Student: The target is an archaeal GYD family protein: MPVYVILGRYTQEGVAKIKTSPEKREAAQKVFESIGGALKDFYHTLGQHDFVAVCEAPDEEAMMKALLIIARKGEVRTETLTAIPADKGAEILKDLP

The starting minibinder is: MEKLIAEINLRMRNGRRVDVYFIEDGGRLVVIVEVDGDIYYFEADDEDELDEVIDEIVEIVKRYRNR

This is the structural model for those sequences.
Amino acid sequence: MPVYVILGRYTQEGVAKIKTSPEKREAAQKVFESIGGALKDFYHTLGQHDFVAVCEAPDEEAMMKALLIIARKGEVRTETLTAIPADKGAEILKDLP
Amino acid sequence: MEKLIAEINLRMRNGRRVDVYFIEDGGRLVVIVEVDGDIYYFEADDEDELDEVIDEIVEIVKRYRNR
């Protein structure tokens, strides 16, 4: 299943509700399950971003649906990268000229 | 008056970038989608309309994934 990395920052509203982060993470996991995906890992981060999540989704439109369901609460701003697992990345690198 | 309340950036495998902006404007929600130079504008006054907007955006992403 395709892998995605979410780089997130909290909005002012999101910061105000930071103590509910464990409940928000559980809710996000259910959202990803609802689109046929999974929330694989979640990390609070220091610096330019406030959290990083690793997730799976069957395709980009499913991934976008999950992002929209989460975003409608107005608590986060996200940047999402399509990720290539390291072993698959090694195969792709062998094909470079 | 206008307040950006959420933002999504998704980089697709085909290299296209989809940006979605949620903007509160005068008590209503405006959702703007930008992909491949194209701009889509949506309004939602309640949760049912927002569900419809989400479904339309999903279809937009599907279209640009297949291009």

Where do they meet?

Tutor: The binder's first strand pairs with the target's strand around Thr78 and Thr80. Its sheet and helix cover a target helix bearing hydrophobic Met64, Leu67, Leu68 and Ala71, flanked by Glu60 and Glu61 at one end and Arg72 at the other. Every structure and outcome here is computed, with no experimental confirmation.

Student: With the start as the current lead, true or false: L10Y/V18H/V58E/R65Y would favor binding.

Tutor: False; predicted binding is far weaker. Tyr10 adds a hydrogen bond to the target's Glu60, but Tyr65 gives up the salt bridge to target Glu61, and binder Arg11 loses its backbone bonds to the target strand. Crowding by Tyr10 may disturb the pairing.

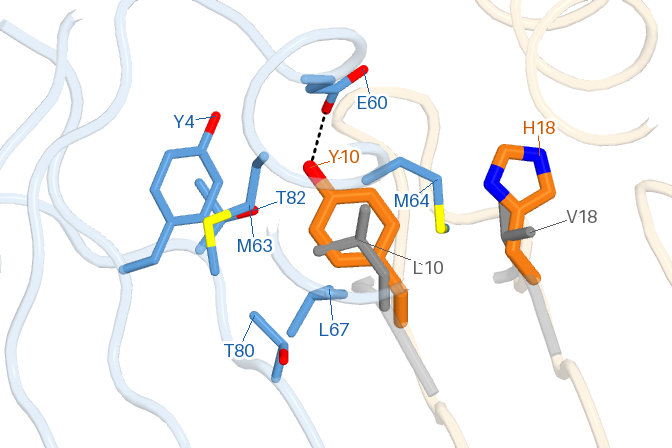
L10Y and V18H near target Glu60, Met64 and Thr80, with old side chains gray, new ones orange and target residues blue. Here and below, any dashes link polar atoms that lie close in one sampled model; the text follows the consensus of the predictions, so the two can differ.

Student: Would E7L/I8V/V20D/K62M make a stronger or weaker candidate?

Tutor: Much weaker, the predictions suggest, with no reliable placement of the binder. Binder Ile8 and Val20 normally cover the target's Met64, so shrinking one and charging the other plausibly spoils a hydrophobic patch.

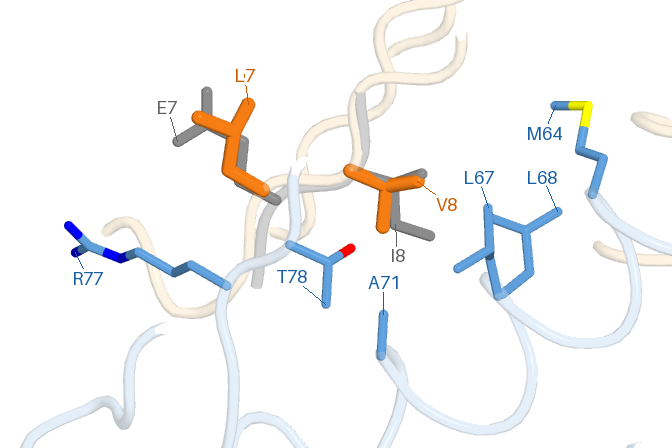
I8V and E7L with target Met64, Leu68 and Arg77.

Student: Tighter or looser binding after N9H/F22L?

Tutor: Tighter, as modelled, so this becomes the current lead. Like the asparagine, His9 bonds through its backbone to target Thr78 and Thr80 and rests against Glu79. Leu22 keeps only the target's Arg72, whereas phenylalanine also reached Leu68 and Ala71. These contacts don't explain the gain.

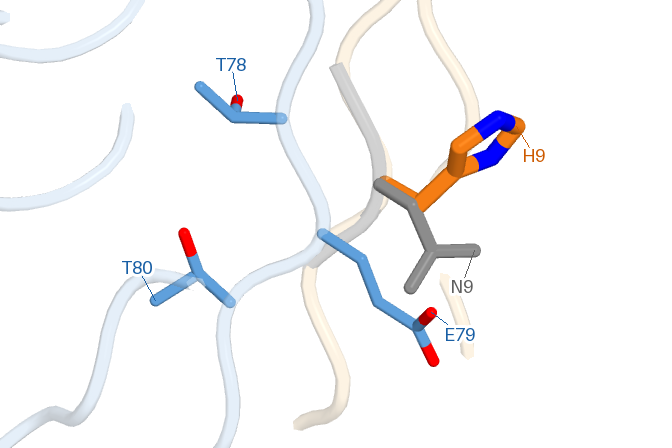
N9H beside target Thr78, Glu79 and Thr80.

Student: True or false: K62F/R65Y would improve on the current lead.

Tutor: False; expected binding drops sharply. Phe62 touches the target's Glu61 as lysine did, but Tyr65 loses the salt bridge to it. Removing two positive charges beside an acidic patch probably hurts.

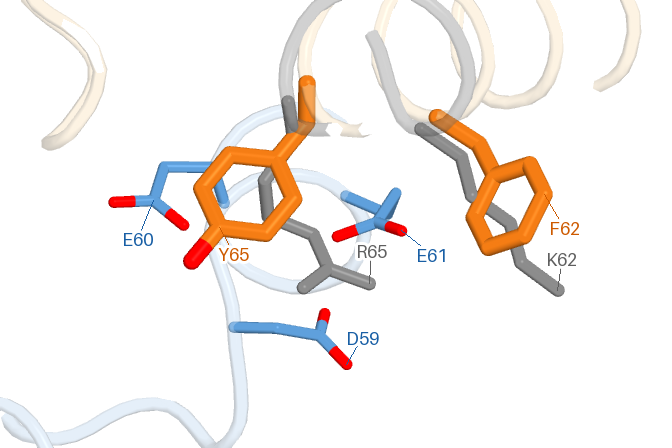
R65Y and K62F near target Glu60 and Glu61.

Student: Is E7V/H9N/R13Q/R65S stronger or weaker?

Tutor: Weaker, by prediction. The binder keeps its backbone bonds at 7, 9 and 13, but Gln13 leaves target Thr82, and short Ser65 only grazes the target's Glu60 and Glu61. The missing salt bridge is again a suspect.

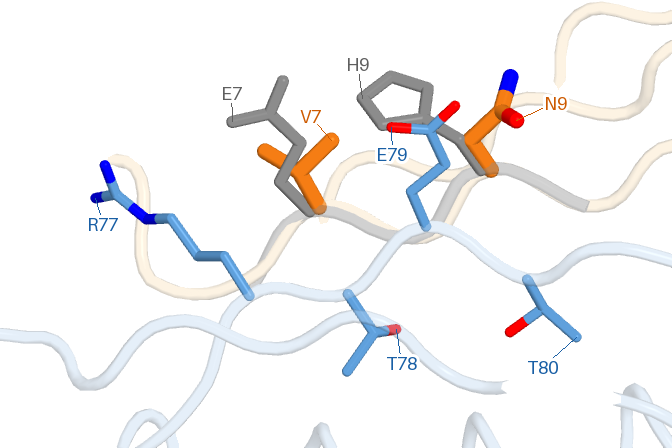
H9N and E7V along target Arg77 to Thr80.

Student: Tighter or looser after L4Y/R11H?

Tutor: Neither, really, in the prediction, so the lead stays. Tyr4 loses leucine's contact with target Arg77. His11 trades a salt bridge with target Glu79 for a hydrogen bond and remains paired with the strand, suggesting that this position can do without a charge.

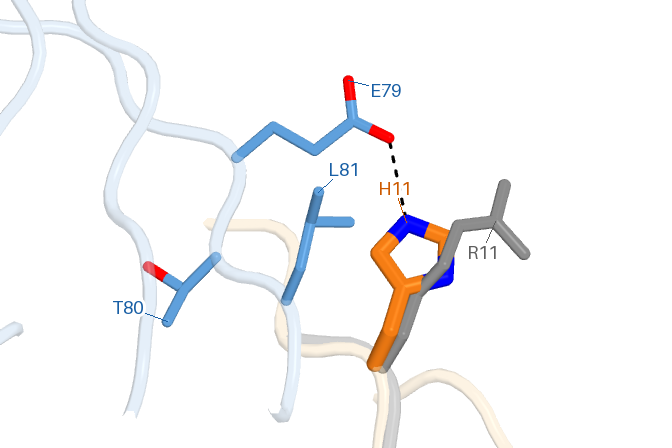
R11H beside target Glu79, Thr80 and Leu81.

Student: True or false: I57L/R65Y would favor binding.

Tutor: False; it is predicted to disfavor binding heavily. Leu57 sits against target Leu68 just as isoleucine did, while Tyr65 touches target Glu60 but leaves Glu61. With so conservative a partner replacement, the lost arginine is the likelier cause.

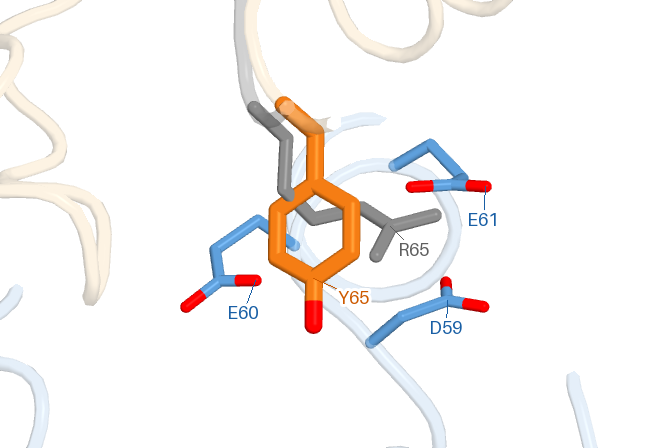
R65Y near target Asp59, Glu60 and Glu61.

Student: Would I8V/R13L/V20H/V61F be stronger or weaker?

Tutor: Far weaker, as computed. Val8 no longer reaches the target's Met64 or Ala71, and Leu13 loses the backbone bond to its Glu60. His20 brings a polar ring against target Met64 and Leu68, while Phe61 keeps valine's partners. A poorer hydrophobic fit may be responsible.

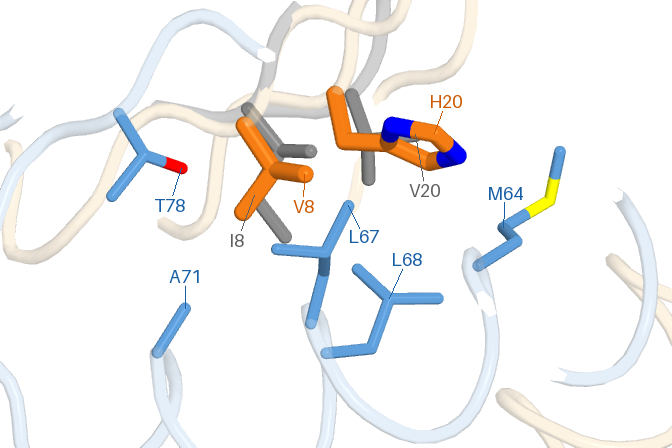
I8V and V20H with target Met64, Leu67, Leu68 and Ala71.

Student: Does E47K/V61I tighten or loosen binding?

Tutor: It is predicted to loosen it. Binder Glu47 forms a salt bridge and a backbone bond with target Arg72; lysine loses both and may be repelled. Ile61 retains valine's contacts with target Glu60, Glu61 and Met64.

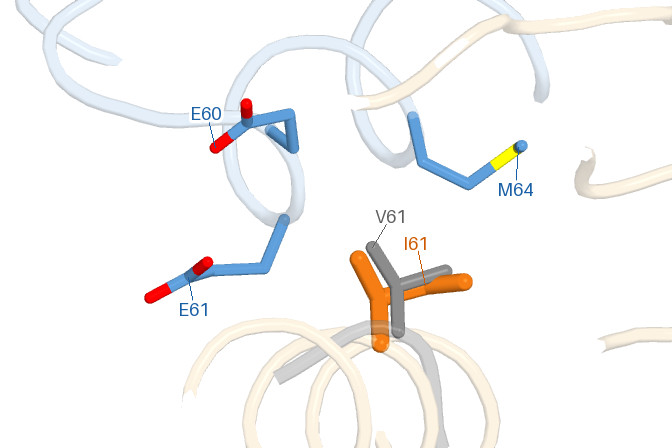
V61I against target Glu60, Glu61 and Met64.

Student: True or false: L50R/R65Y would help.

Tutor: False; modelled binding is much worse. Binder Leu50 rests against target Arg72, but arginine, with its like charge, hardly meets it, and binder Glu47 loses its hold there too. Tyr65 again drops the bridge to target Glu61, so both ends of the helix lose charge pairing.

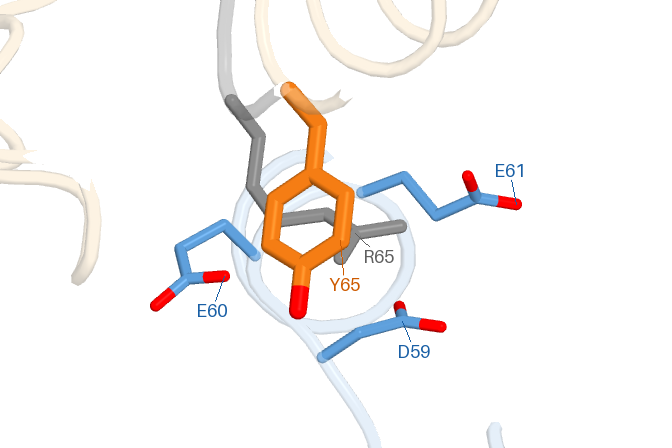
R65Y beside target Glu60 and Glu61.

Student: Is M12G/V58Q a stronger or weaker candidate?

Tutor: Neither; it is predicted to be equivalent and isn't kept. Gly12 gives up most of methionine's contact with target Glu60. Gln58 stays against target Glu61 and Lys65 and adds a hydrogen bond to the former's backbone. The effects may cancel, or both may be minor.

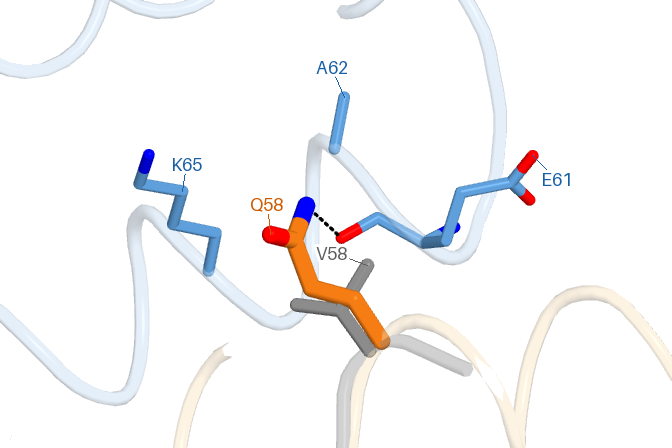
V58Q near target Glu61, Ala62 and Lys65.

Student: Tighter or looser after M12Y/D51W?

Tutor: Much looser, the prediction says. Tyr12 still meets target Glu60, but Trp51 exchanges aspartate's salt bridge with target Arg72 for contact with Ile69. Binder Glu47 and Ile54 also lose contacts with that arginine, so the bulky ring may disrupt its surroundings.

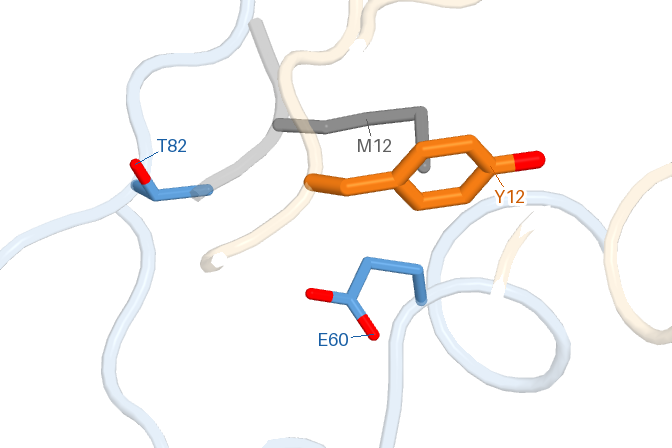
M12Y near target Glu60 and Thr82.

Student: True or false: A6V/E7S/M12W/L50P would favor binding.

Tutor: False; predicted binding falls steeply. Val6, Trp12 and Pro50 keep their target partners, Ala71, Glu60 and Arg72 respectively, while Ser7 leaves target Arg77. Proline may distort the binder's helix, and binder Ile8 and Leu22 lose contact with target Ala71 and Arg72.

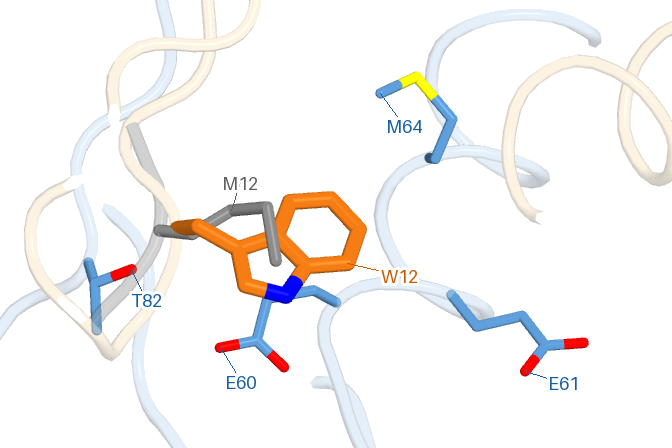
M12W with target Glu60, Glu61, Met64 and Thr82.

Student: Would A6S/R11N/M12L/L50V be stronger or weaker?

Tutor: Stronger, by prediction, and it becomes the current lead. Ser6 stays against target Ala71 and adds a hydrogen bond to Val76's backbone. Asn11 replaces arginine's salt bridge with hydrogen bonds to target Glu79 and Thr80's backbone. Leu12 and Val50 keep target Glu60 and Arg72, though binder Asp51 loses its bridge. Short polar side chains may reinforce the strand pairing, but no replacement can be credited alone.

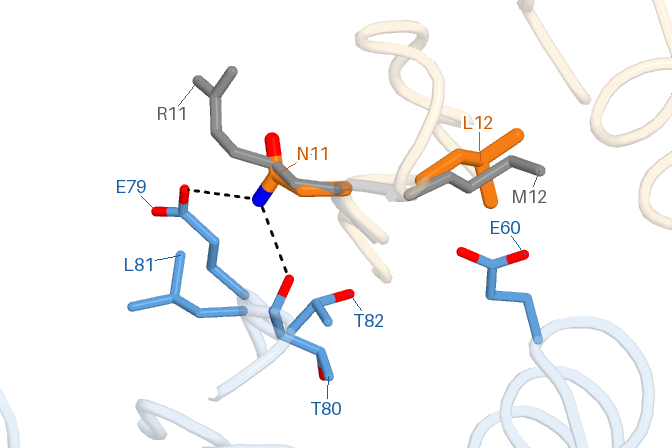
R11N and M12L with target Glu60, Glu79, Thr80 and Thr82.

Student: Tighter or looser after R13A/E47D?

Tutor: Neither, as computed, so the lead stands. Ala13 loses contact with target Thr82 but keeps the backbone bond to Glu60, which needs no long side chain. Asp47 preserves the salt bridge to target Arg72, and binder Asp51 regains its own.

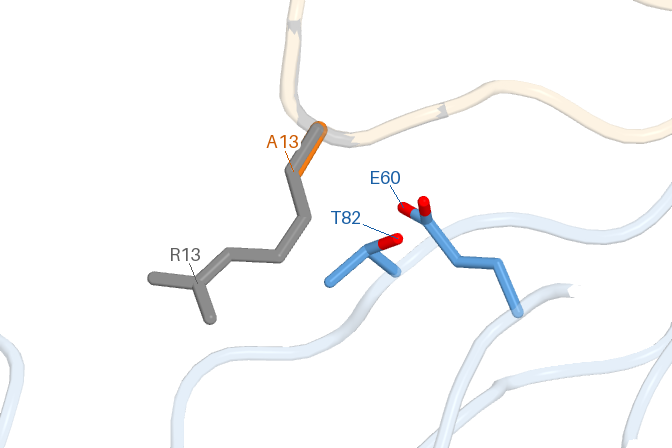
R13A near target Glu60 and Thr82.

Student: True or false: E7F/N11F/R13L/V20I would favor binding.

Tutor: False; it is expected to weaken binding greatly. Phe7 and Leu13 keep their partners, and Ile20 adds target Leu68. Phe11, however, loses asparagine's hydrogen bonds to target Glu79 and Thr80, including the backbone pairing, which probably outweighs the extra packing.

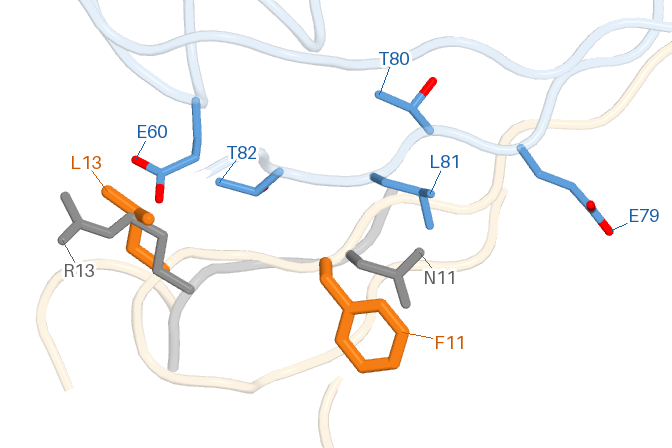
N11F and R13L with target Glu60, Glu79, Thr80 and Thr82.

Student: Is R13L/R17F/V50L/K62E stronger or weaker?

Tutor: Weaker, in the model. Leu13 and Leu50 keep their contacts, and Phe17 loses only a faint one with target Glu79. Binder Glu62 puts a negative charge beside target Glu61, and Asn11 loses its bond to target Glu79; either could contribute.

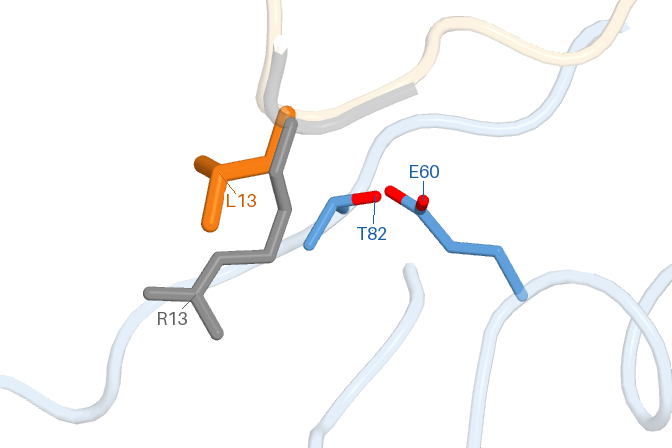
R13L beside target Glu60 and Thr82.

Student: Which design is best overall, and what does this target want?

Tutor: The best carries N9H/F22L and A6S/R11N/M12L/L50V, and its predicted binding is far better than the start's, with a confidently modelled interface: MEKLISEIHLNLRNGRRVDVYLIEDGGRLVVIVEVDGDIYYFEADDEDEVDEVIDEIVEIVKRYRNR

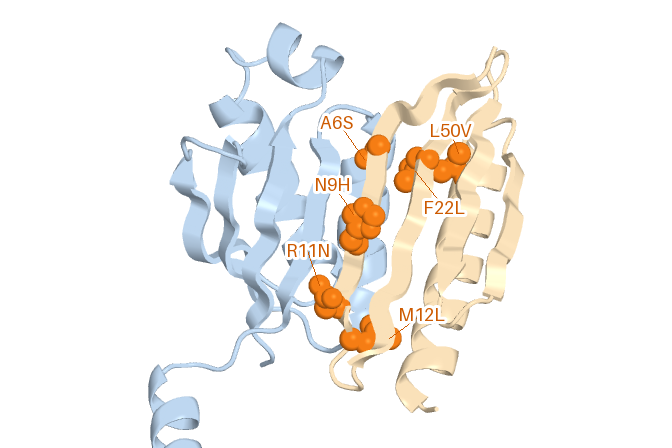
The final complex, with the target pale blue, the binder pale orange and side chains that differ from the start as orange spheres.

Tutor: Replacements always come in groups here, so single-position preferences are inferences. The predictions favor intact backbone pairing from binder positions 7, 9 and 11 to the target's Thr78 to Thr82 strand, with serine at 6 and a hydrogen-bonding side chain such as asparagine at 11. They favor aliphatic binder residues, notably Ile8, Leu10, Val20, Ile54 and Ile57, over the target's Met64 and Leu68 patch.

At the ends, they favor complementary charges: binder Arg65 and Lys62 by target Glu61, and an acid at binder 47 by target Arg72, with a modest hydrophobic residue at 50. Binder position 13 seems to need little beyond its backbone bond. The things to avoid are losing Arg65, shrinking Ile8, polar residues at 20, large aromatics at 10 to 12 or 51, proline in the helix, and like charges facing the target's Glu61 or Arg72.